# Fitting a helical minibinder to an actinomycete globin

The site on this globin domain-containing protein from Actinomycetes posed a mixed chemical problem: a binder had to cover aromatic and aliphatic side chains while accommodating the histidines and charged residues among them. The starting design was a 63-residue minibinder with four helices.

Target sequence: MGEVLPMDARKLKDNFALVGANGVDVAEYFYADLFAREPRLRSMFPAAMAKQHEVLLAALSQIVSSVDDPDALVPFLRDLGRRHHGFGVAADHYAPVGASLLATLAHFSGPAWNADLERDWTAAYGVVAQVMTEAAAEPVS

Starting binder: SPADRAFRIFMMFLWLEIEFDDGGLFKENINTPEFRKYYRSLTPEQQRQIDEMIRYWRENYEQ

Predicted complex (target, then binder):
């Protein structure tokens, strides 16, 4: 597959390390941004979200740490995507999540953010969404 | 519809919670009054999808 090859994995990992120094504030910002884009989502999540913030950060860290290891990353993403089978999940549903992720990265990167990072993160998210969408479309019976 | 779109996005996050936290957060979430109220507001088809997710979780993570 080679999903991670179109982007510079070291640059993404370095940028995520910079962003991640902000801890759970990153996840708090992400969800606030996502809820602004998709207001109907807020009431589906609990009022207290501290644990969701921690889980999101752990998930992002795991994915980013594996971005140059498709043997670890692709099976995980395919398994997650297959669970979406039958739920009508499509590319449109991944798009606002990706937009919120990029906005979050840009916010915490500050002056380090540039067009090259935006392009590489967009490409990386695109690969993630494609792998999951393709897995969701596969027959599971 | 915007409500159906939100449901699909929410389901994506529920599956991530199951996969990434061994279902601990999912278990806590489905046992809240907020989730029960939300569940009752869903269509029968959406409720069936949540029920299938709960059954999957019990069979694969709770045991």
């Amino acid at each position: 597959m080679g999903e991670v090859l179109p982007m510079d994995a070291r640059k993404l990992k370095d940028n995520f390390a910079l962003v991640g120094a902000n801890g759970v504030d990153v996840a708090e910002y992400f969800y606030a941004d996502l809820f602004a884009r998709e207001p109907r989502l807020r009431s589906m999540f609990p009022a207290a979200m501290a644990k969701q913030h921690e889980v999101l950060l752990a998930a992002l860290s795991q994915i980013v740490s594996s971005v140059d290891d498709p043997d670890a990353l692709v099976p995980f993403l395919r398994d997650l995507g297959r669970r979406h089978h039958g739920f009508g999940v499509a590319a449109d549903h991944y798009a606002p999540v990706g937009a919120s992720l990029l906005a979050t990265l840009a916010h915490f990167s500050g002056p380090a953010w540039n067009a090259d990072l935006e392009r590489d993160w967009t490409a990386a998210y695109g690969v993630v969404a494609q792998v999951m969408t393709e897995a969701a479309a596969e027959p599971v019976s | 519809s915007p409500a159906d779109r939100a449901f699909r996005i929410f389901m994506m996050f529920l599956w991530l919670e199951i996969e990434f936290d061994d279902g601990g957060l999912f278990k806590e979430n489905i046992n809240t009054p907020e989730f029960r109220k939300y569940y009752r507001s869903l269509t029968p088809e959406q409720q069936r999808q949540i029920d299938e997710m709960i059954r999957y979780w019990r069979e694969n993570y709770e045991q």

All structures were predicted, and every binding outcome was computed from their interfaces rather than measured. Each variant was made from the best design so far, called the parent, and compared with it. Replacements always refer to the binder.

## Helix 1 and the adjoining loop

A3L+D21E changed an alanine that grazed target R40 and M44 and a loop aspartate that rested against target V55. Predicted affinity was far lower than the parent's. The variant could not be placed confidently, so no contacts explained the loss, and neither replacement could be blamed alone.

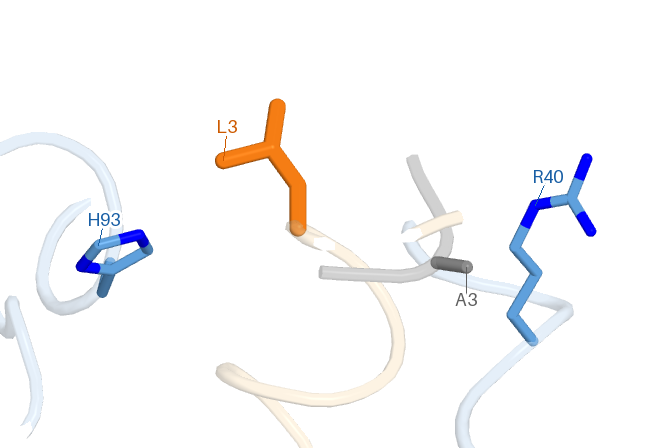
A3L, laid onto the parent's pose near target R40 and H93, with the old side chain gray, the new one orange and target residues blue. In every panel, a dashed line is a polar contact in that particular model; the text counts only contacts that most of the models share.

R8M replaced an arginine that hydrogen-bonded to the backbone of target F87 and lay against F87, G88 and H93. The interface was predicted to bind about as well as before. Methionine contacted target F87, V89 and H93, suggesting that a long nonpolar chain could make up for the lost hydrogen bond.

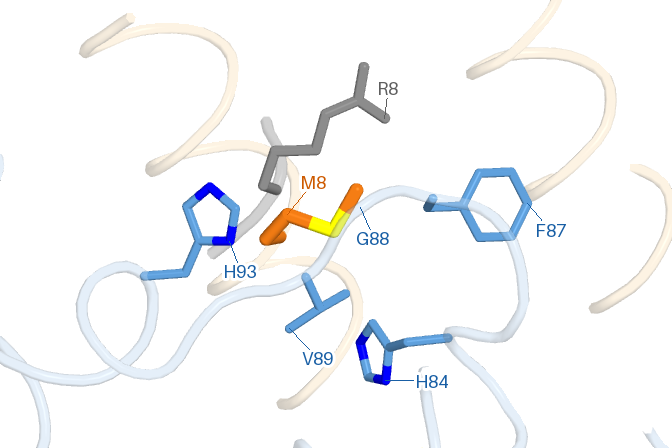
R8M beside target H84, F87, G88, V89 and H93.

L16I altered a leucine that sat against target A59. This binder was a stronger predicted hit and became the parent. Isoleucine only brushed target V55 and A59, but binder I9 and M12 both gained contact with target V97, while binder R8 lost its hydrogen bond. Branching nearer the backbone may have let the helix settle differently.

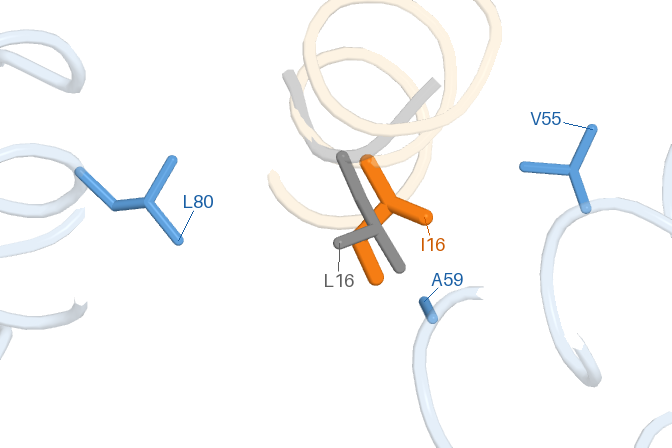
L16I with target V55, A59 and L80.

R5N+F7Y replaced an arginine that formed a salt bridge with target E38 and touched H93 and P96, along with a phenylalanine that skimmed target M44. Computed affinity was lower. N5 kept only a glancing contact with target H93, and Y7 remained peripheral. Losing the charge pair was the likelier cause, although the replacements were not tested separately.

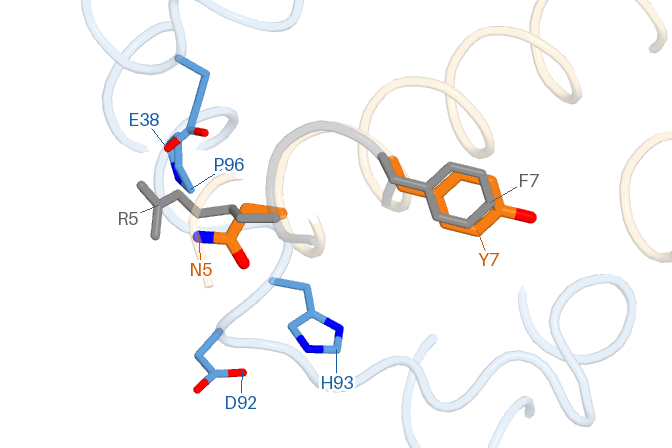
R5N+F7Y with target E38, D92, H93 and P96.

W15Q exchanged a tryptophan lying against target R83 and H84 for a flexible amide. The modelled interface bound far worse, and no reliable pose emerged. Glutamine probably could not supply the broad, flat surface that an indole offers to arginine and histidine side chains.

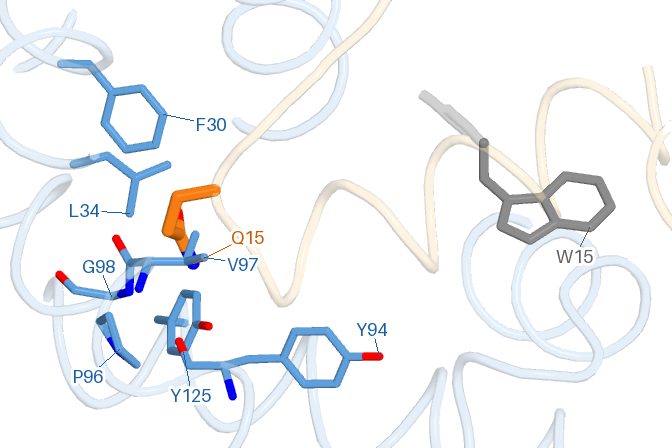
W15Q, laid onto the parent's pose, with target residues including F30, L34, Y94 and V97.

F20Y+E52N changed a ring that contacted target A59, Q62 and F76, and a helix 4 glutamate with no steady target contact. The result was a weaker predicted hit. Y20 kept those neighbours and added a hydrogen bond to target Q62, N52 stayed unengaged, and binder D21 lost target V55. The hydroxyl may have cost more to desolvate than its bond returned, but an effect of E52N could not be excluded.

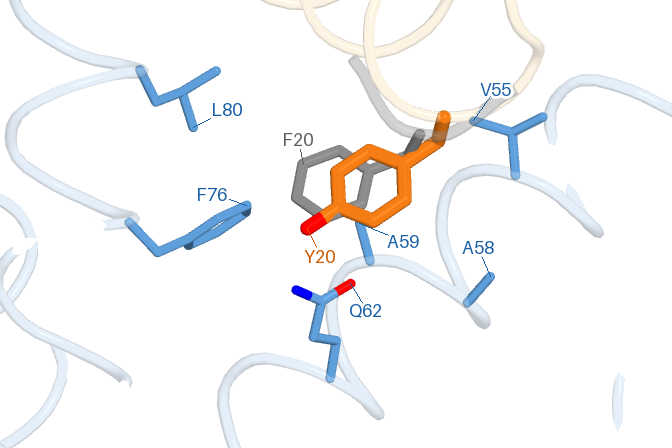
F20Y among target residues including A59, Q62, F76 and L80.

R8G removed a side chain that, in this parent, leaned on target H93. Predicted affinity fell. Glycine made no steady contact, although binder Q49 gained a hydrogen bond to the backbone of target G86. Since methionine had been tolerated, lost packing or glycine's poor helix propensity seemed likelier causes in this background than lost charge.

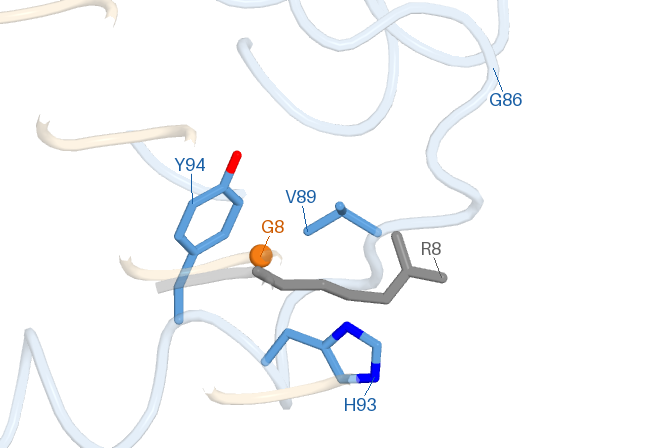
R8G near target G86, V89, H93 and Y94.

W15S put a small polar residue in place of the indole against target R83 and H84. The interface was predicted to bind far worse. As with glutamine, the binder had no dependable placement, again suggesting a need for a large ring here.

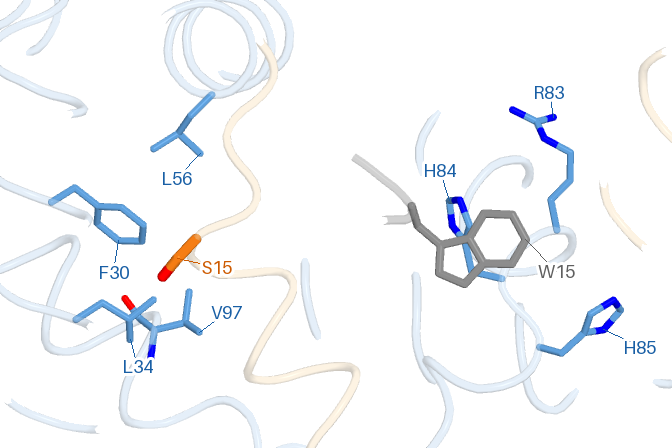
W15S, laid onto the parent's pose, with target residues including R83, H84 and H85.

## The supporting helices and the target's R83 to G88 stretch

N29T+Q49L changed two marginal residues: N29 in helix 2 grazed target P46 and Q52, and Q49 in helix 4 grazed target G86. The binder was a stronger computed hit, and both replacements were carried forward. T29 only brushed target Q52, as L49 did target H85. These slight contacts neither explained the gain nor showed which replacement produced it.

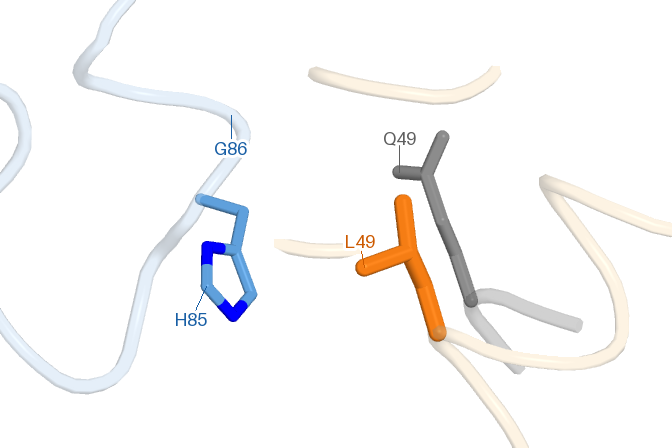
Q49L beside target H85 and G86.

W15Y replaced the tryptophan, which now hydrogen-bonded to target H84 as well as resting on R83 and H84. Predicted affinity was similar, and the parent was retained. Tyrosine lay against target L80 and F87, and binder M53 also gained contact with target F87. Another aromatic ring could apparently provide the packing that glutamine and serine could not.

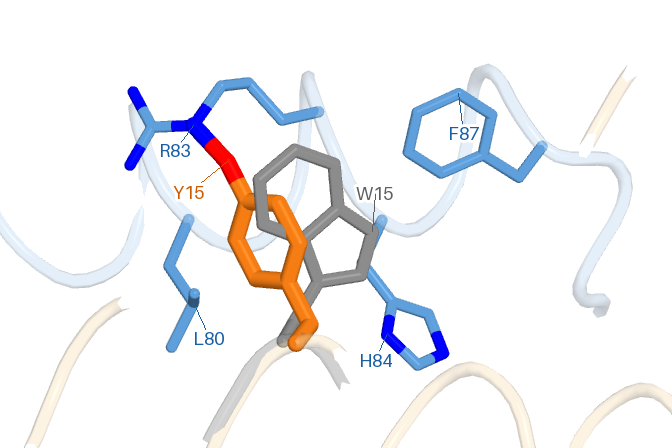
W15Y with target L80, R83, H84 and F87.

R8G+W15Y removed the arginine touching target H93 together with the indole on target R83 and H84. The modelled interface bound about the same, so neither replacement was kept. G8 made only faint contacts, while Y15 met target L80, R83, H84 and F87. Binder M12 gained target H84 and V89, and binder E19 lost its salt bridge to target R83. The earlier cost of glycine thus appeared to depend on context, though either tyrosine or the intervening N29T+Q49L could have offset it.

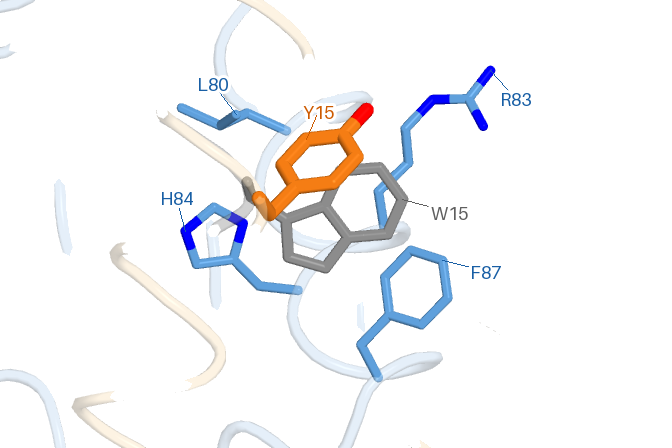
W15Y in the R8G+W15Y variant, with target L80, R83, H84 and F87.

## The target's M44 and F45 patch and the surface around H93

F10L replaced a phenylalanine nestled against target M44 and F45. This binder was a weaker predicted hit. Leucine reached the same two residues, so no lost partner explained the drop. A flat ring may fit the methionine sulfur and neighbouring phenyl group better than a smaller, branched chain does.

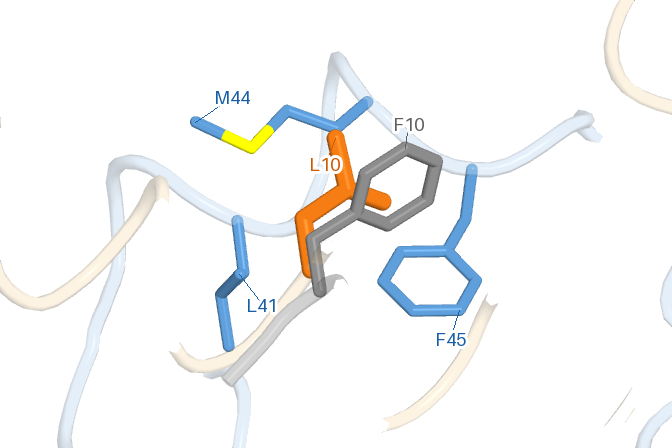
F10L with target L41, M44 and F45.

F10Y+M12I changed that same ring on target M44 and F45, plus a methionine contacting target Y94 and V97. Computed affinity was higher, and this variant became the parent. Y10 preserved the ring contacts and added a hydrogen bond to the backbone of target M44. I12 sat against target V89, H93 and Y94, and binder R8 regained its bond to the backbone of target F87. Both the added polar anchor and the less flexible aliphatic chain plausibly helped, but neither was tested alone.

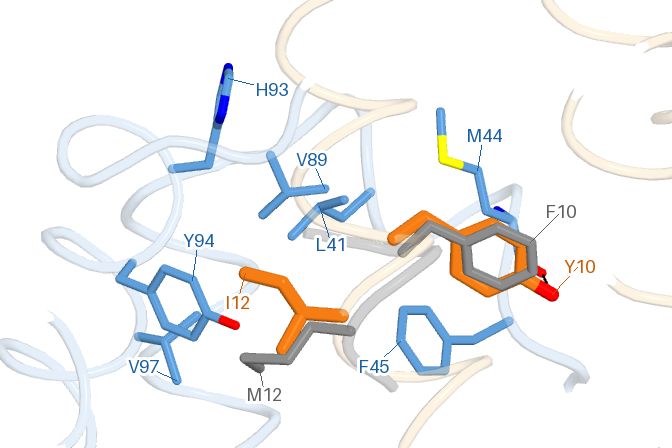
F10Y+M12I with target residues including M44, F45, V89, H93 and Y94.

L49E introduced a charge where leucine lay against target F87. The interface was predicted to bind much as before, and leucine stayed. Glutamate only skimmed target G86, F87 and G88. Elsewhere, binder E34 gained target F45 and P46, while Y10 lost its hydrogen bond. Position 49 was probably exposed enough to accept different chemistries.

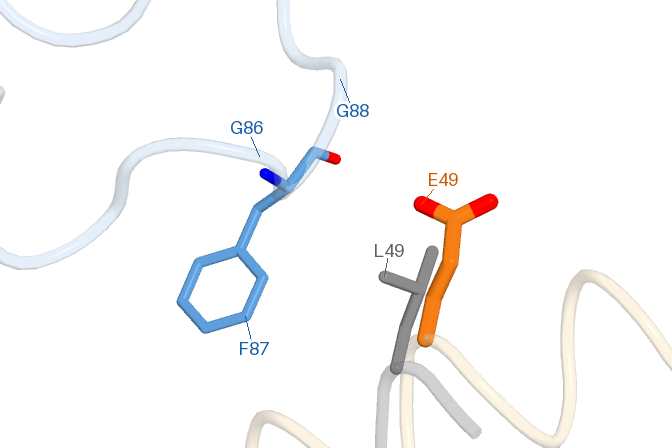
L49E beside target G86, F87 and G88.

I12W+W15D enlarged the residue touching target V89, H93 and Y94, and put an acid in place of the ring on target R83, H84 and F87. Predicted affinity was far lower, with no trustworthy pose. The loss matched the other nonaromatic replacements at position 15, even though aspartate might have paired with target R83. Crowding by W12 could also have contributed.

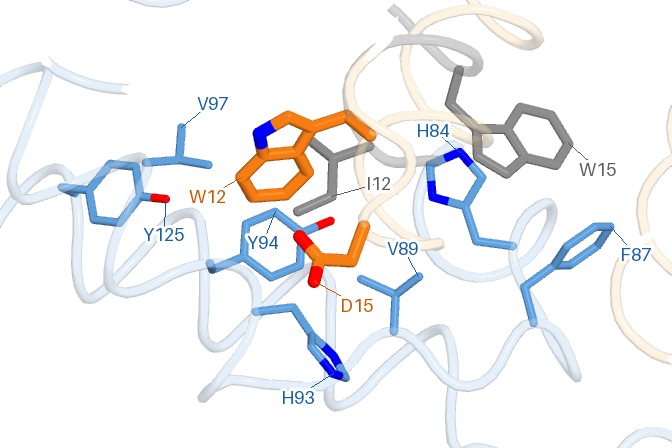
I12W+W15D, laid onto the parent's pose, with target residues including H84, F87, V89, H93 and Y94.

I9Y placed a phenol where isoleucine fitted among target E38, L41, H93 and P96. The binder was a far weaker predicted hit. Its pose shifted, and Y9 made no steady target contact, suggesting that the space was too tight for a long, rigid ring.

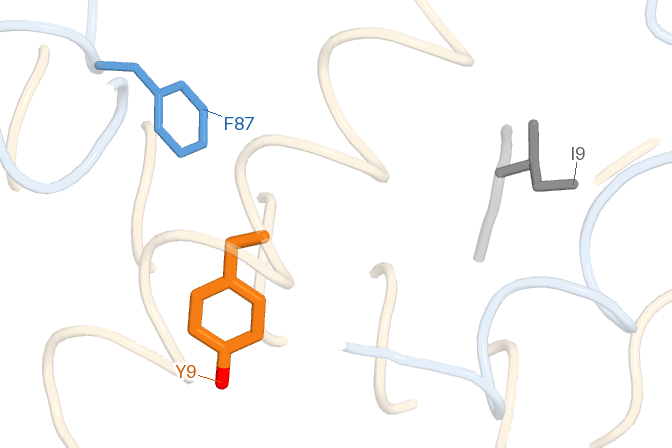
I9Y, with the parent binder laid onto the new pose and target F87 drawn.

## The whole interface

The best design was the F10Y+M12I variant, which also carried L16I, N29T and Q49L. It was predicted to bind far better than the starting design, and its interface was modelled with confidence.

Final binder: SPADRAFRIYMIFLWIEIEFDDGGLFKETINTPEFRKYYRSLTPEQQRLIDEMIRYWRENYEQ

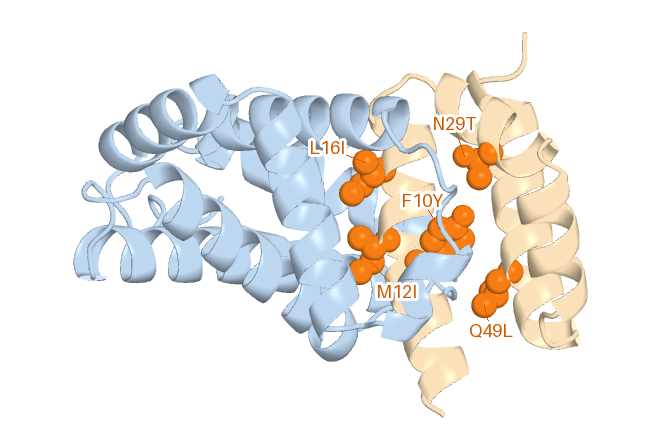
The final complex, with the target pale blue, the binder pale orange and side chains that differ from the start as orange spheres.

The predictions favored an interface carried by one largely hydrophobic face of helix 1. They favored aromatic rings at binder position 10, against target M44 and F45, and at position 15, where tryptophan or tyrosine served near target R83, H84 and F87. Isoleucine was preferred to tyrosine at position 9 and to leucine at 16, while Y10 and I12 were supported only as a pair. Binder F13, never varied, contacted target F30, Y31, L34, F45 and V97, and binder F20 covered target A59, Q62, F76 and L80.

Around this face, the final model paired binder R5, E19 and E28 with target E38, R83 and K51, respectively. Position 8 accepted arginine or methionine, and position 49 leucine or glutamate. The predictions disfavored nonaromatic polar residues at 15, a bulky ring at 9, leucine at 10 and, in one background, glycine at 8. On the weaker evidence of paired replacements, they also favored keeping the R5 salt bridge and avoiding a hydroxyl on F20.